Designing a minibinder for a bacterial YbhB/YbcL family Raf kinase inhibitor-like protein

Target sequence: MKISSPAFKHGDRIPVKYTSDGENINPELIIESVPSGAKSLVLIVDDPDAPSGTWTHWILYDLPPDLTKIPENSSIGMQGVSTSNQIAYSGPCPPSYQKHRYFFRLFALDIKIGASEGFSRDQIEKKMLNHIIESTEIMGYFSRG

Starting binder sequence: SEAARDFAEIDRLLEQARARGKLSPQEYEDLQWKIKSNREGADEVPPEIARQARQRSRRELLAALAQ

Predicted structure:
């Protein structure tokens, strides 16, 4: 299984368009080779470099297992709640002169979570426990500076 | 209640968007499932988060109707 984006390569700078300094919308994500037996996908976008600890920017769950693309500026799937208490993508917003890594983490599950929107990362991870078939990620960085 | 009024409006907007051809059959089914899940599972999340989900569905339907 692979996740990529036409907007940036792994290890590259995330274009300002997809950050709080720009349009603050999710980039397009391309999904390939989801394993057979997957019932749903989960996407978690986070920043492990934040001073207060890992900051979660976006949670999607119950994505279809046959999904090949998450479009730019999308409301696809069930939206979880981010660290900023938003049920929407919130782009990179690192403190001035700090370079942070932003991971777009994709998980293939053998279940559907099957719940309302607004689940926290802890709630989603508890549901995922022992149900992850495969995971993959792409990382980009951003700095204001 | 605010939740009940919000869902009543969302239900009306959903059927209007369908009737005006603003949603594919798949988009209609996906939204219908999301709205149902949010109505039935509202007590599994904080009230402010449940309110955000209702308002997000409302905004998406208004945007579809505006096209």
């Amino acid at each position: 299984m692979k996740i990529s984006s036409p907007a940036f390569k792994h290890g590259d700078r995330i274009p300002v368009k997809y950050t709080s300094d720009g349009e603050n919308i999710n980039p397009e994500l391309i999904i390939e080779s989801v394993p057979s037996g997957a019932k749903s996908l989960v996407l978690i976008v986070d920043d492990p470099d934040a001073p207060s600890g890992t900051w979660t920017h976006w949670i999607l769950y119950d994505l279809p297992p046959d999904l090949t693309k998450i479009p730019e500026n999308s409301s696809i799937g069930m939206q979880g709640v981010s660290t900023s208490n938003q049920i929407a993508y919130s782009g990179p917003c690192p403190p001035s002169y700090q370079k942070h890594r932003y991971f777009f983490r994709l998980f293939a599950l053998d279940i559907k979570i099957g719940a309302s929107e607004g689940f926290s990362r802890d709630q989603i991870e508890k549901k995922m426990l022992n149900h992850i078939i495969e995971s993959t990620e792409i990382m980009g960085y951003f700095s204001r500076g | 209640s605010e939740a009940a009024r919000d869902f009543a409006e969302i239900d009306r907007l959903l059927e209007q968007a369908r009737a005006r051809g603003k949603l594919s059959p798949q988009e209609y089914e996906d939204l219908q499932w999301k709205i149902k899940s949010n109505r039935e599972g509202a007590d599994e999340v904080p009230p402010e988060i449940a309110r955000q989900a209702r308002q997000r569905s409302r905004r998406e339907l208004l945007a579809a109707l505006a096209q």

The site is made mostly of target loops, including the stretches from S75 to I87 and from S116 to F119. These offer exposed backbone for hydrogen bonds, nonpolar side chains such as M78, V81, I87 and F119, and the acidic E117. The 67-residue binder faces them with its second and third helices and the connecting loop. Nothing here is measured in a laboratory: all structures and effects on binding are computed predictions.

1. Problem: Does W to Y at position 33, in the binder's second helix, favour binding or disfavour it? Solution: It favours it, by prediction. W33 has no stable contact with the target, whereas Y33 brushes target D62, M78, K112 and G114, and binder R56 gains a salt bridge to target E117. A smaller ring with a hydroxyl may suit this mixed charged and nonpolar patch. The mutation is carried forward.

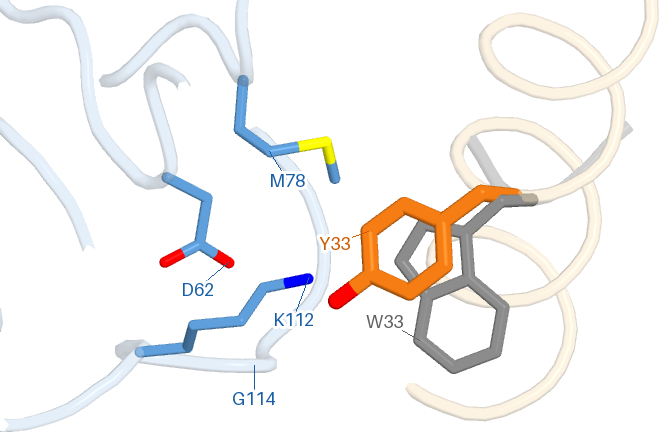
W to Y at position 33, with the old side chain in gray, the new one in orange, and target D62, M78, K112 and G114 in blue. Throughout, dashed lines are the polar contacts of just the one model drawn; the discussion ignores those that don't recur across predictions.

2. Problem: What's I to H at position 49, in the third helix, likely to do to binding? Solution: Likely diminish it, compared with the best design so far. I49 rests against target V81 and G118, while H49 reaches only V81. The polar ring is probably a poorer partner for this nonpolar spot, and I49 stays.

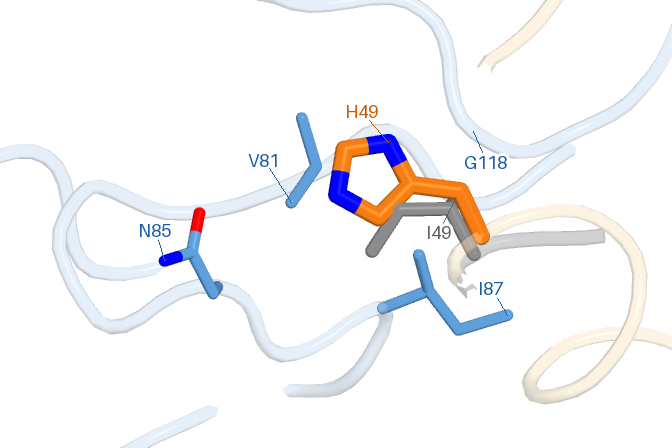
I to H at position 49, with target V81, N85, I87 and G118.

3. Problem: Good or bad for binding: Y to H at position 33? Solution: Neither, in the model. Of the target residues that Y33 skims, H33 keeps only a light touch on M78. Those glancing contacts seem to count for little at this stage, or another polar ring can stand in. Y33 remains.

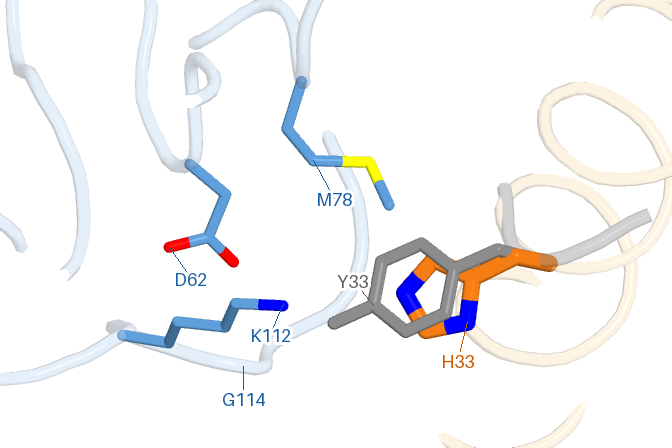
Y to H at position 33, with target D62, M78, K112 and G114.

4. Problem: Would you expect A to Q at position 53, in the third helix, to help this binder engage the target? Solution: No, it should hinder engagement severely. A53 only grazes target I87 and E117; Q53 presses on both and hydrogen bonds to the E117 backbone. Binder Q52 gains contact with target Q86, but binder E44 loses target F119. The added contacts do not explain so large a drop, though a longer side chain may disturb how the helices sit. A53 stays.

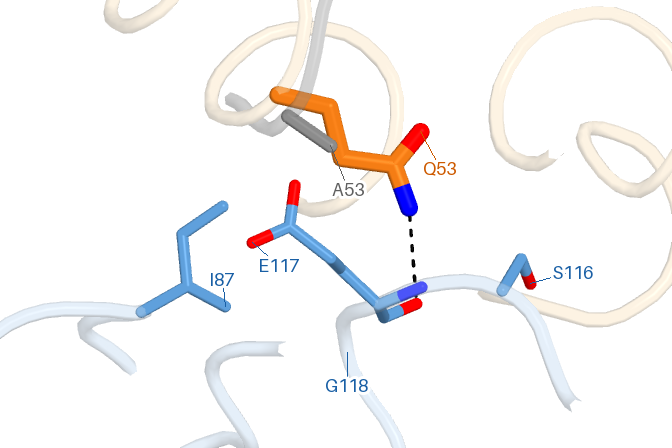
A to Q at position 53, with target I87, S116, E117 and G118.

5. Problem: Does A to W at position 53 favour binding or disfavour it? Solution: It is predicted to disfavour it. W53 also lies against target I87 and E117, but binder R56 loses its contact with target Q79 and I87, including a hydrogen bond to the I87 backbone. With polar and aromatic replacements both faring worse, the likely lesson is that there is little room here. A53 is kept.

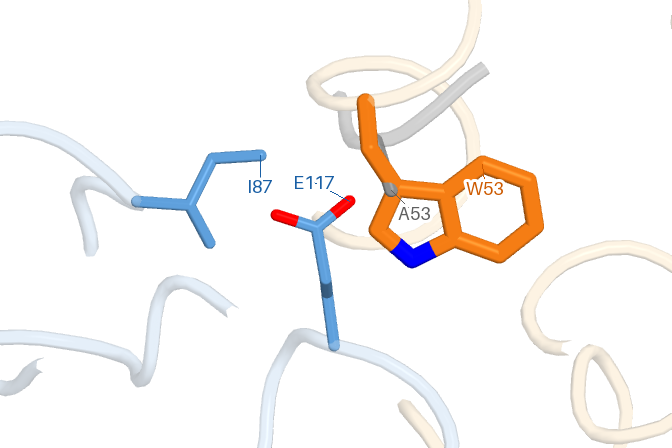
A to W at position 53, with target I87 and E117.

6. Problem: What's Q to V at position 52, in the third helix, likely to do to binding? Solution: Likely diminish it. Q52 hydrogen bonds to the backbone of target N85 and I87, which valine's side chain cannot do, although it still touches I87. Binder A53 gains contact with target E117, but binder I49 loses V81 and G118, and binder R56 loses Q79. The amide appears to hold this helix in place, so Q52 stays.

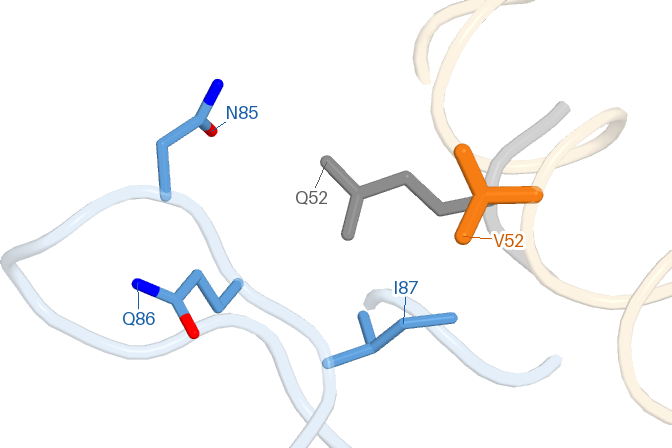
Q to V at position 52, with target N85, Q86 and I87.

7. Problem: Good or bad for binding: S to N at position 37, in the second helix? Solution: Good, as modelled. S37 only skims target M78, A115 and S116, whereas the longer N37 settles against A115. Binder Y33 also makes firmer contact with target D62, although binder K34 loses a hydrogen bond to the target G77 backbone. A closer fit plausibly accounts for the gain. This mutant becomes the best design so far.

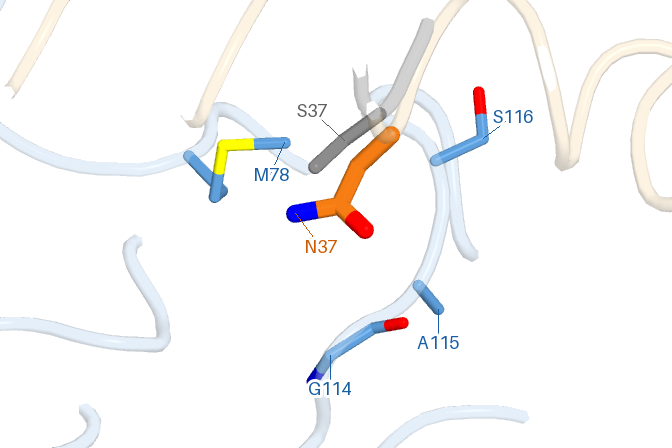
S to N at position 37, with target M78, G114, A115 and S116.

8. Problem: Would you expect E to N at position 44, at the end of the second helix, to help this binder engage the target? Solution: No, it should hinder engagement. Both residues touch target F119, but the hydrogen bond from the binder's backbone at 44 to target Q123 disappears. New contacts from binder K34, G41 and A53 do not compensate. The shorter side chain may seat this end of the helix differently. E44 is retained.

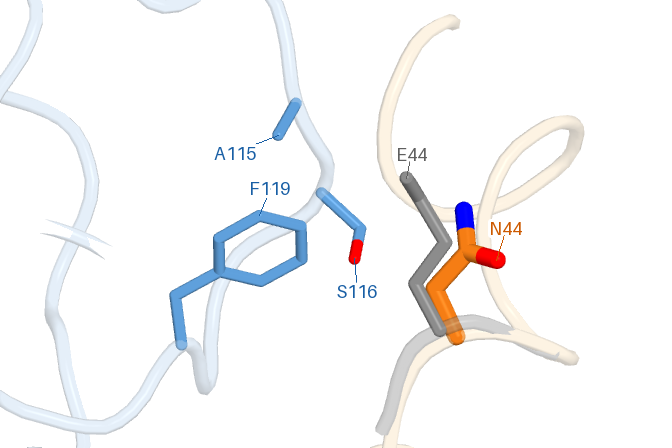
E to N at position 44, with target A115, S116 and F119.

9. Problem: Does I to L at position 49 favour binding or disfavour it? Solution: Neither, the prediction suggests. L49 keeps target V81 and loses G118. Elsewhere, binder K34, N38 and A53 gain contacts, while hydrogen bonds to target Q123 and N85 are lost. Since histidine also loses G118 and fares worse, aliphatic character may matter more than that particular contact. I49 remains.

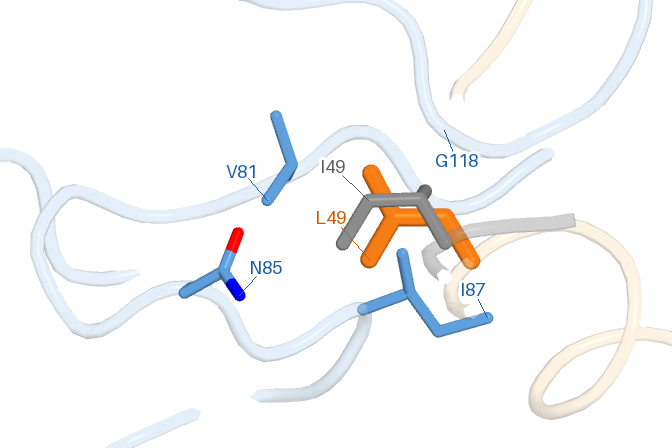
I to L at position 49, with target V81, N85, I87 and G118.

10. Problem: What's N to V at position 38, in the second helix, likely to do to binding? Solution: Likely diminish it greatly. N38 hydrogen bonds to both the side chain and the backbone of target E117, while V38 merely leans on that residue. Binder Y33 loses contact with target D62, and binder R56 shifts its backbone hydrogen bond from target I87 to S75. Covering an acidic residue without satisfying its polar groups is probably costly. N38 stays.

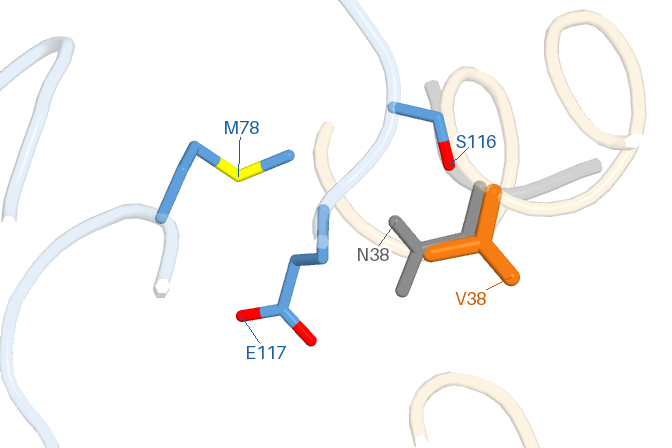
N to V at position 38, with target M78, S116 and E117.

11. Problem: Good or bad for binding: K to R at position 34, in the second helix? Solution: Good, according to the computation. R34 still lies against target M78 and E117, yet lacks the lysine's salt bridge to E117 and its hydrogen bond to the target S75 backbone. Its own contacts therefore do not explain the gain. The benefit may come through binder R56, which now hydrogen bonds to the backbone of target S75 and G77 instead of I87. R34 is carried forward.

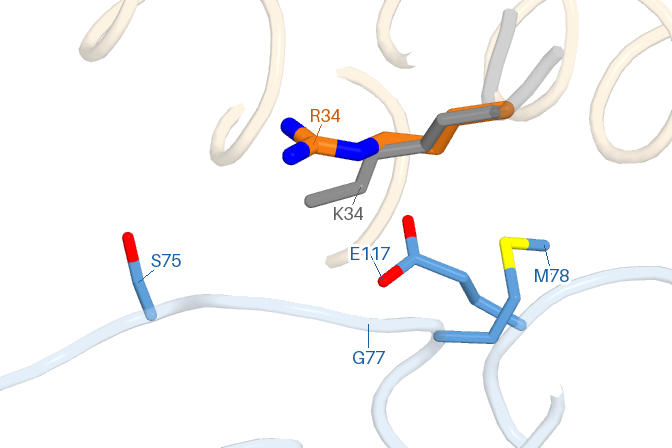
K to R at position 34, with target S75, G77, M78 and E117.

12. Problem: Would you expect E to S at position 48, in the third helix, to help this binder engage the target? Solution: No, predicted engagement seems unaffected. Neither residue makes lasting contact with the target, and a new hydrogen bond from binder R56 to target S75 brings no evident benefit. E48 is left in place.

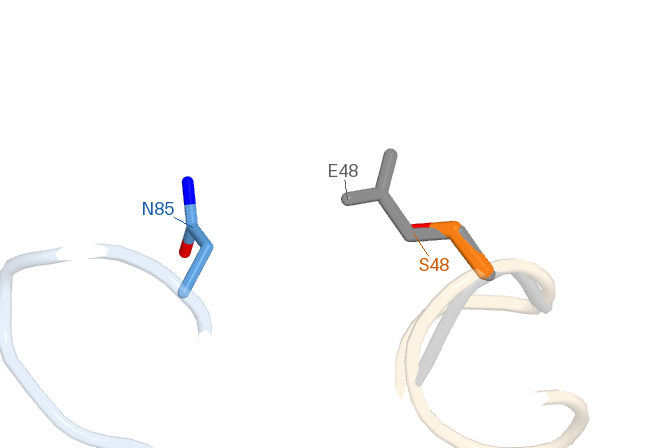
E to S at position 48, with target N85.

13. Problem: Does N to L at position 38 favour binding or disfavour it? Solution: It strongly disfavours it in the model. The hydrogen bonds to target E117 vanish, and L38 only brushes S116 and E117. Binder A53 gains contact with E117, while binder Y33 loses target M78. As with valine, the large penalty points to a need for hydrogen bonding here. N38 is kept.

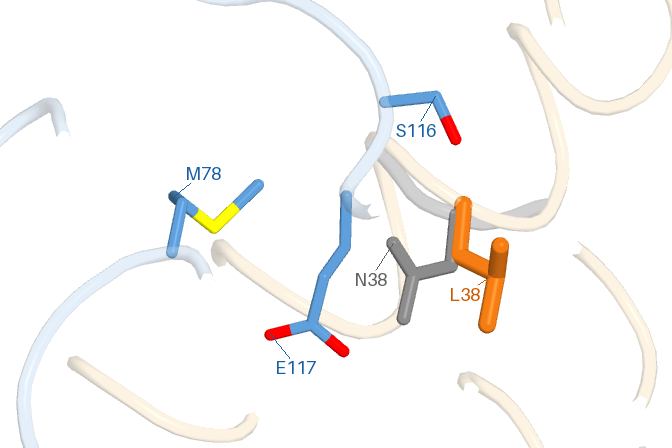
N to L at position 38, with target M78, S116 and E117.

14. Problem: What's A to I at position 42, in the second helix, likely to do to binding? Solution: Likely nothing. A42 grazes target S116, and I42 has no persistent target contact, so the extra bulk presumably points away from the site. Binder E44 gains a hydrogen bond to the S116 backbone without changing the outcome. A42 stays.

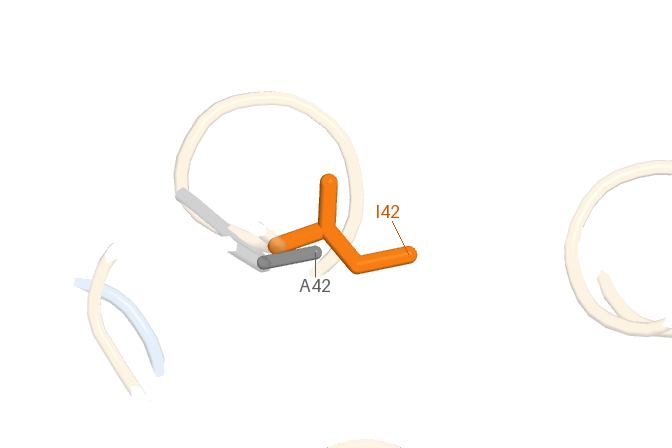
A to I at position 42, with no target residue near enough to be drawn.

15. Problem: Good or bad for binding: R to N at position 56, in the third helix? Solution: Bad, by prediction. R56 spans target Q79, I87 and E117, forms a salt bridge with E117, and hydrogen bonds to the backbone of S75 and G77. N56 makes only a hydrogen bond to the target I87 backbone. Gains at binder N38, E44 and I49 apparently cannot replace arginine's reach and charge. R56 remains.

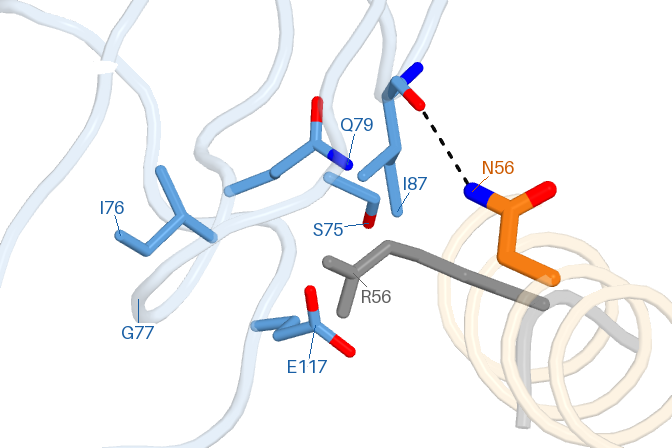
R to N at position 56, with target S75, I76, G77, Q79, I87 and E117.

16. Problem: Would you expect E to M at position 44 to help this binder engage the target? Solution: No, modelled engagement seems unaffected. M44 preserves both the contact with target F119 and the hydrogen bond from its own backbone to target Q123. Set beside the asparagine mutant, this suggests that length matters more than charge here. E44 stays.

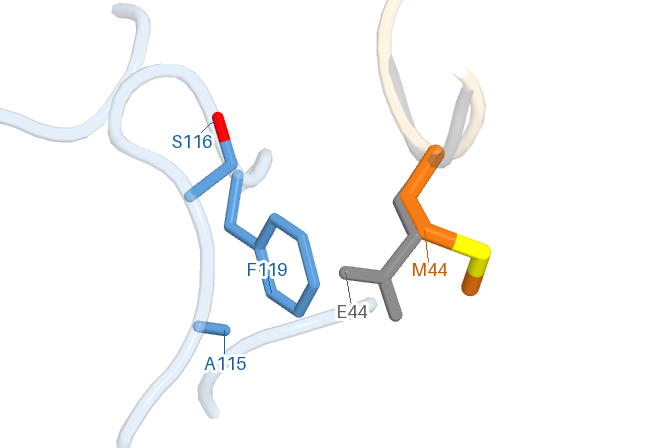
E to M at position 44, with target A115, S116 and F119.

17. Problem: Does A to L at position 42 favour binding or disfavour it? Solution: Neither, it seems from the prediction. Like isoleucine, leucine gives up the light touch on target S116 and finds no stable replacement. Binder R56 adds a hydrogen bond to target S75, to no apparent effect. A42 is retained.

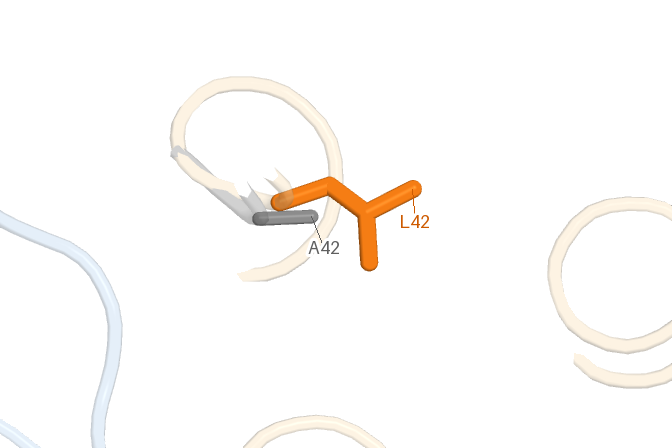
A to L at position 42, with no target residue near enough to be drawn.

18. Problem: What's Y to F at position 33 likely to do to binding? Solution: Likely diminish it. In the best design so far, Y33 hydrogen bonds to target D62 and lies against D62, M78 and K112. F33 still touches D62 and M78 but loses the hydrogen bond and K112, despite a new hydrogen bond from binder R56 to target S75. A polar group on the ring appears useful, which also fits the tolerance of histidine in an earlier design. Y33 stays.

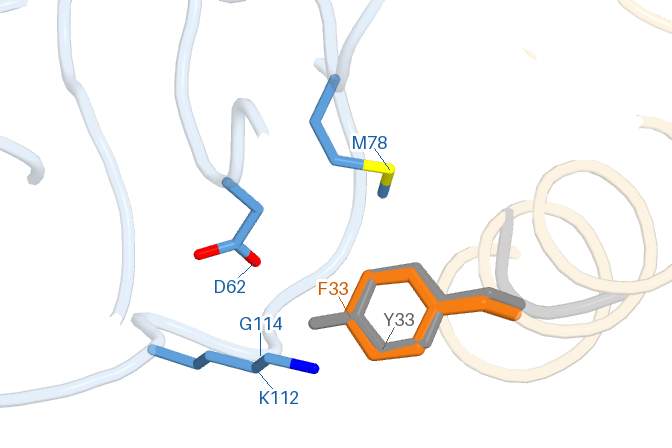
Y to F at position 33, with target D62, M78, K112 and G114.

The best design overall is mutant 11, which combines W to Y at position 33, S to N at position 37 and K to R at position 34. It is predicted to bind far better than the starting design, and its interface is modelled with confidence.

Final binder sequence: SEAARDFAEIDRLLEQARARGKLSPQEYEDLQYRIKNNREGADEVPPEIARQARQRSRRELLAALAQ

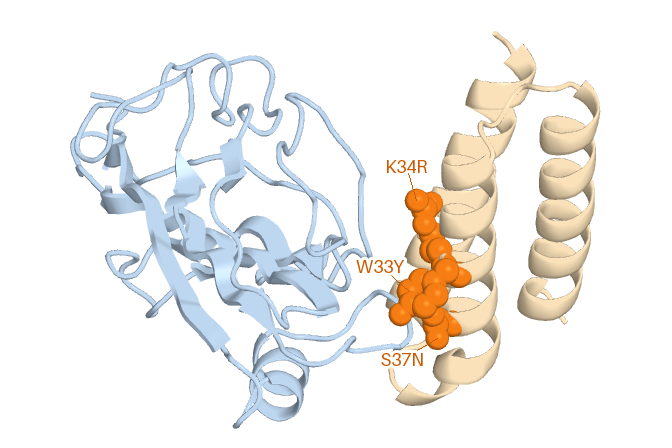
The final complex, with the target in pale blue, the binder in pale orange, and side chains that differ from the start as orange spheres.

What does this target want from a binder? The predictions favour polar partners around target E117: a hydrogen-bonding amide at binder position 38, and a long, positive arginine at 56 that also reaches the target backbone at S75 and G77. Along the second helix they favour tyrosine at 33 beside target D62, arginine at 34 against M78, asparagine at 37 against A115, and a long side chain, charged or not, at 44 against F119. Binder V45, never varied, also covers target G118 and F119. On the third helix they favour an aliphatic residue at 49 against target V81, glutamine at 52 for the backbone of N85 and I87, and a small alanine at 53.

The predictions argue most strongly against nonpolar side chains at binder position 38 and added bulk at 53. They also disfavour phenylalanine at 33, histidine at 49, and shorter side chains at 44, 52 and 56, while the changes tried at 42 and 48 offer no expected gain.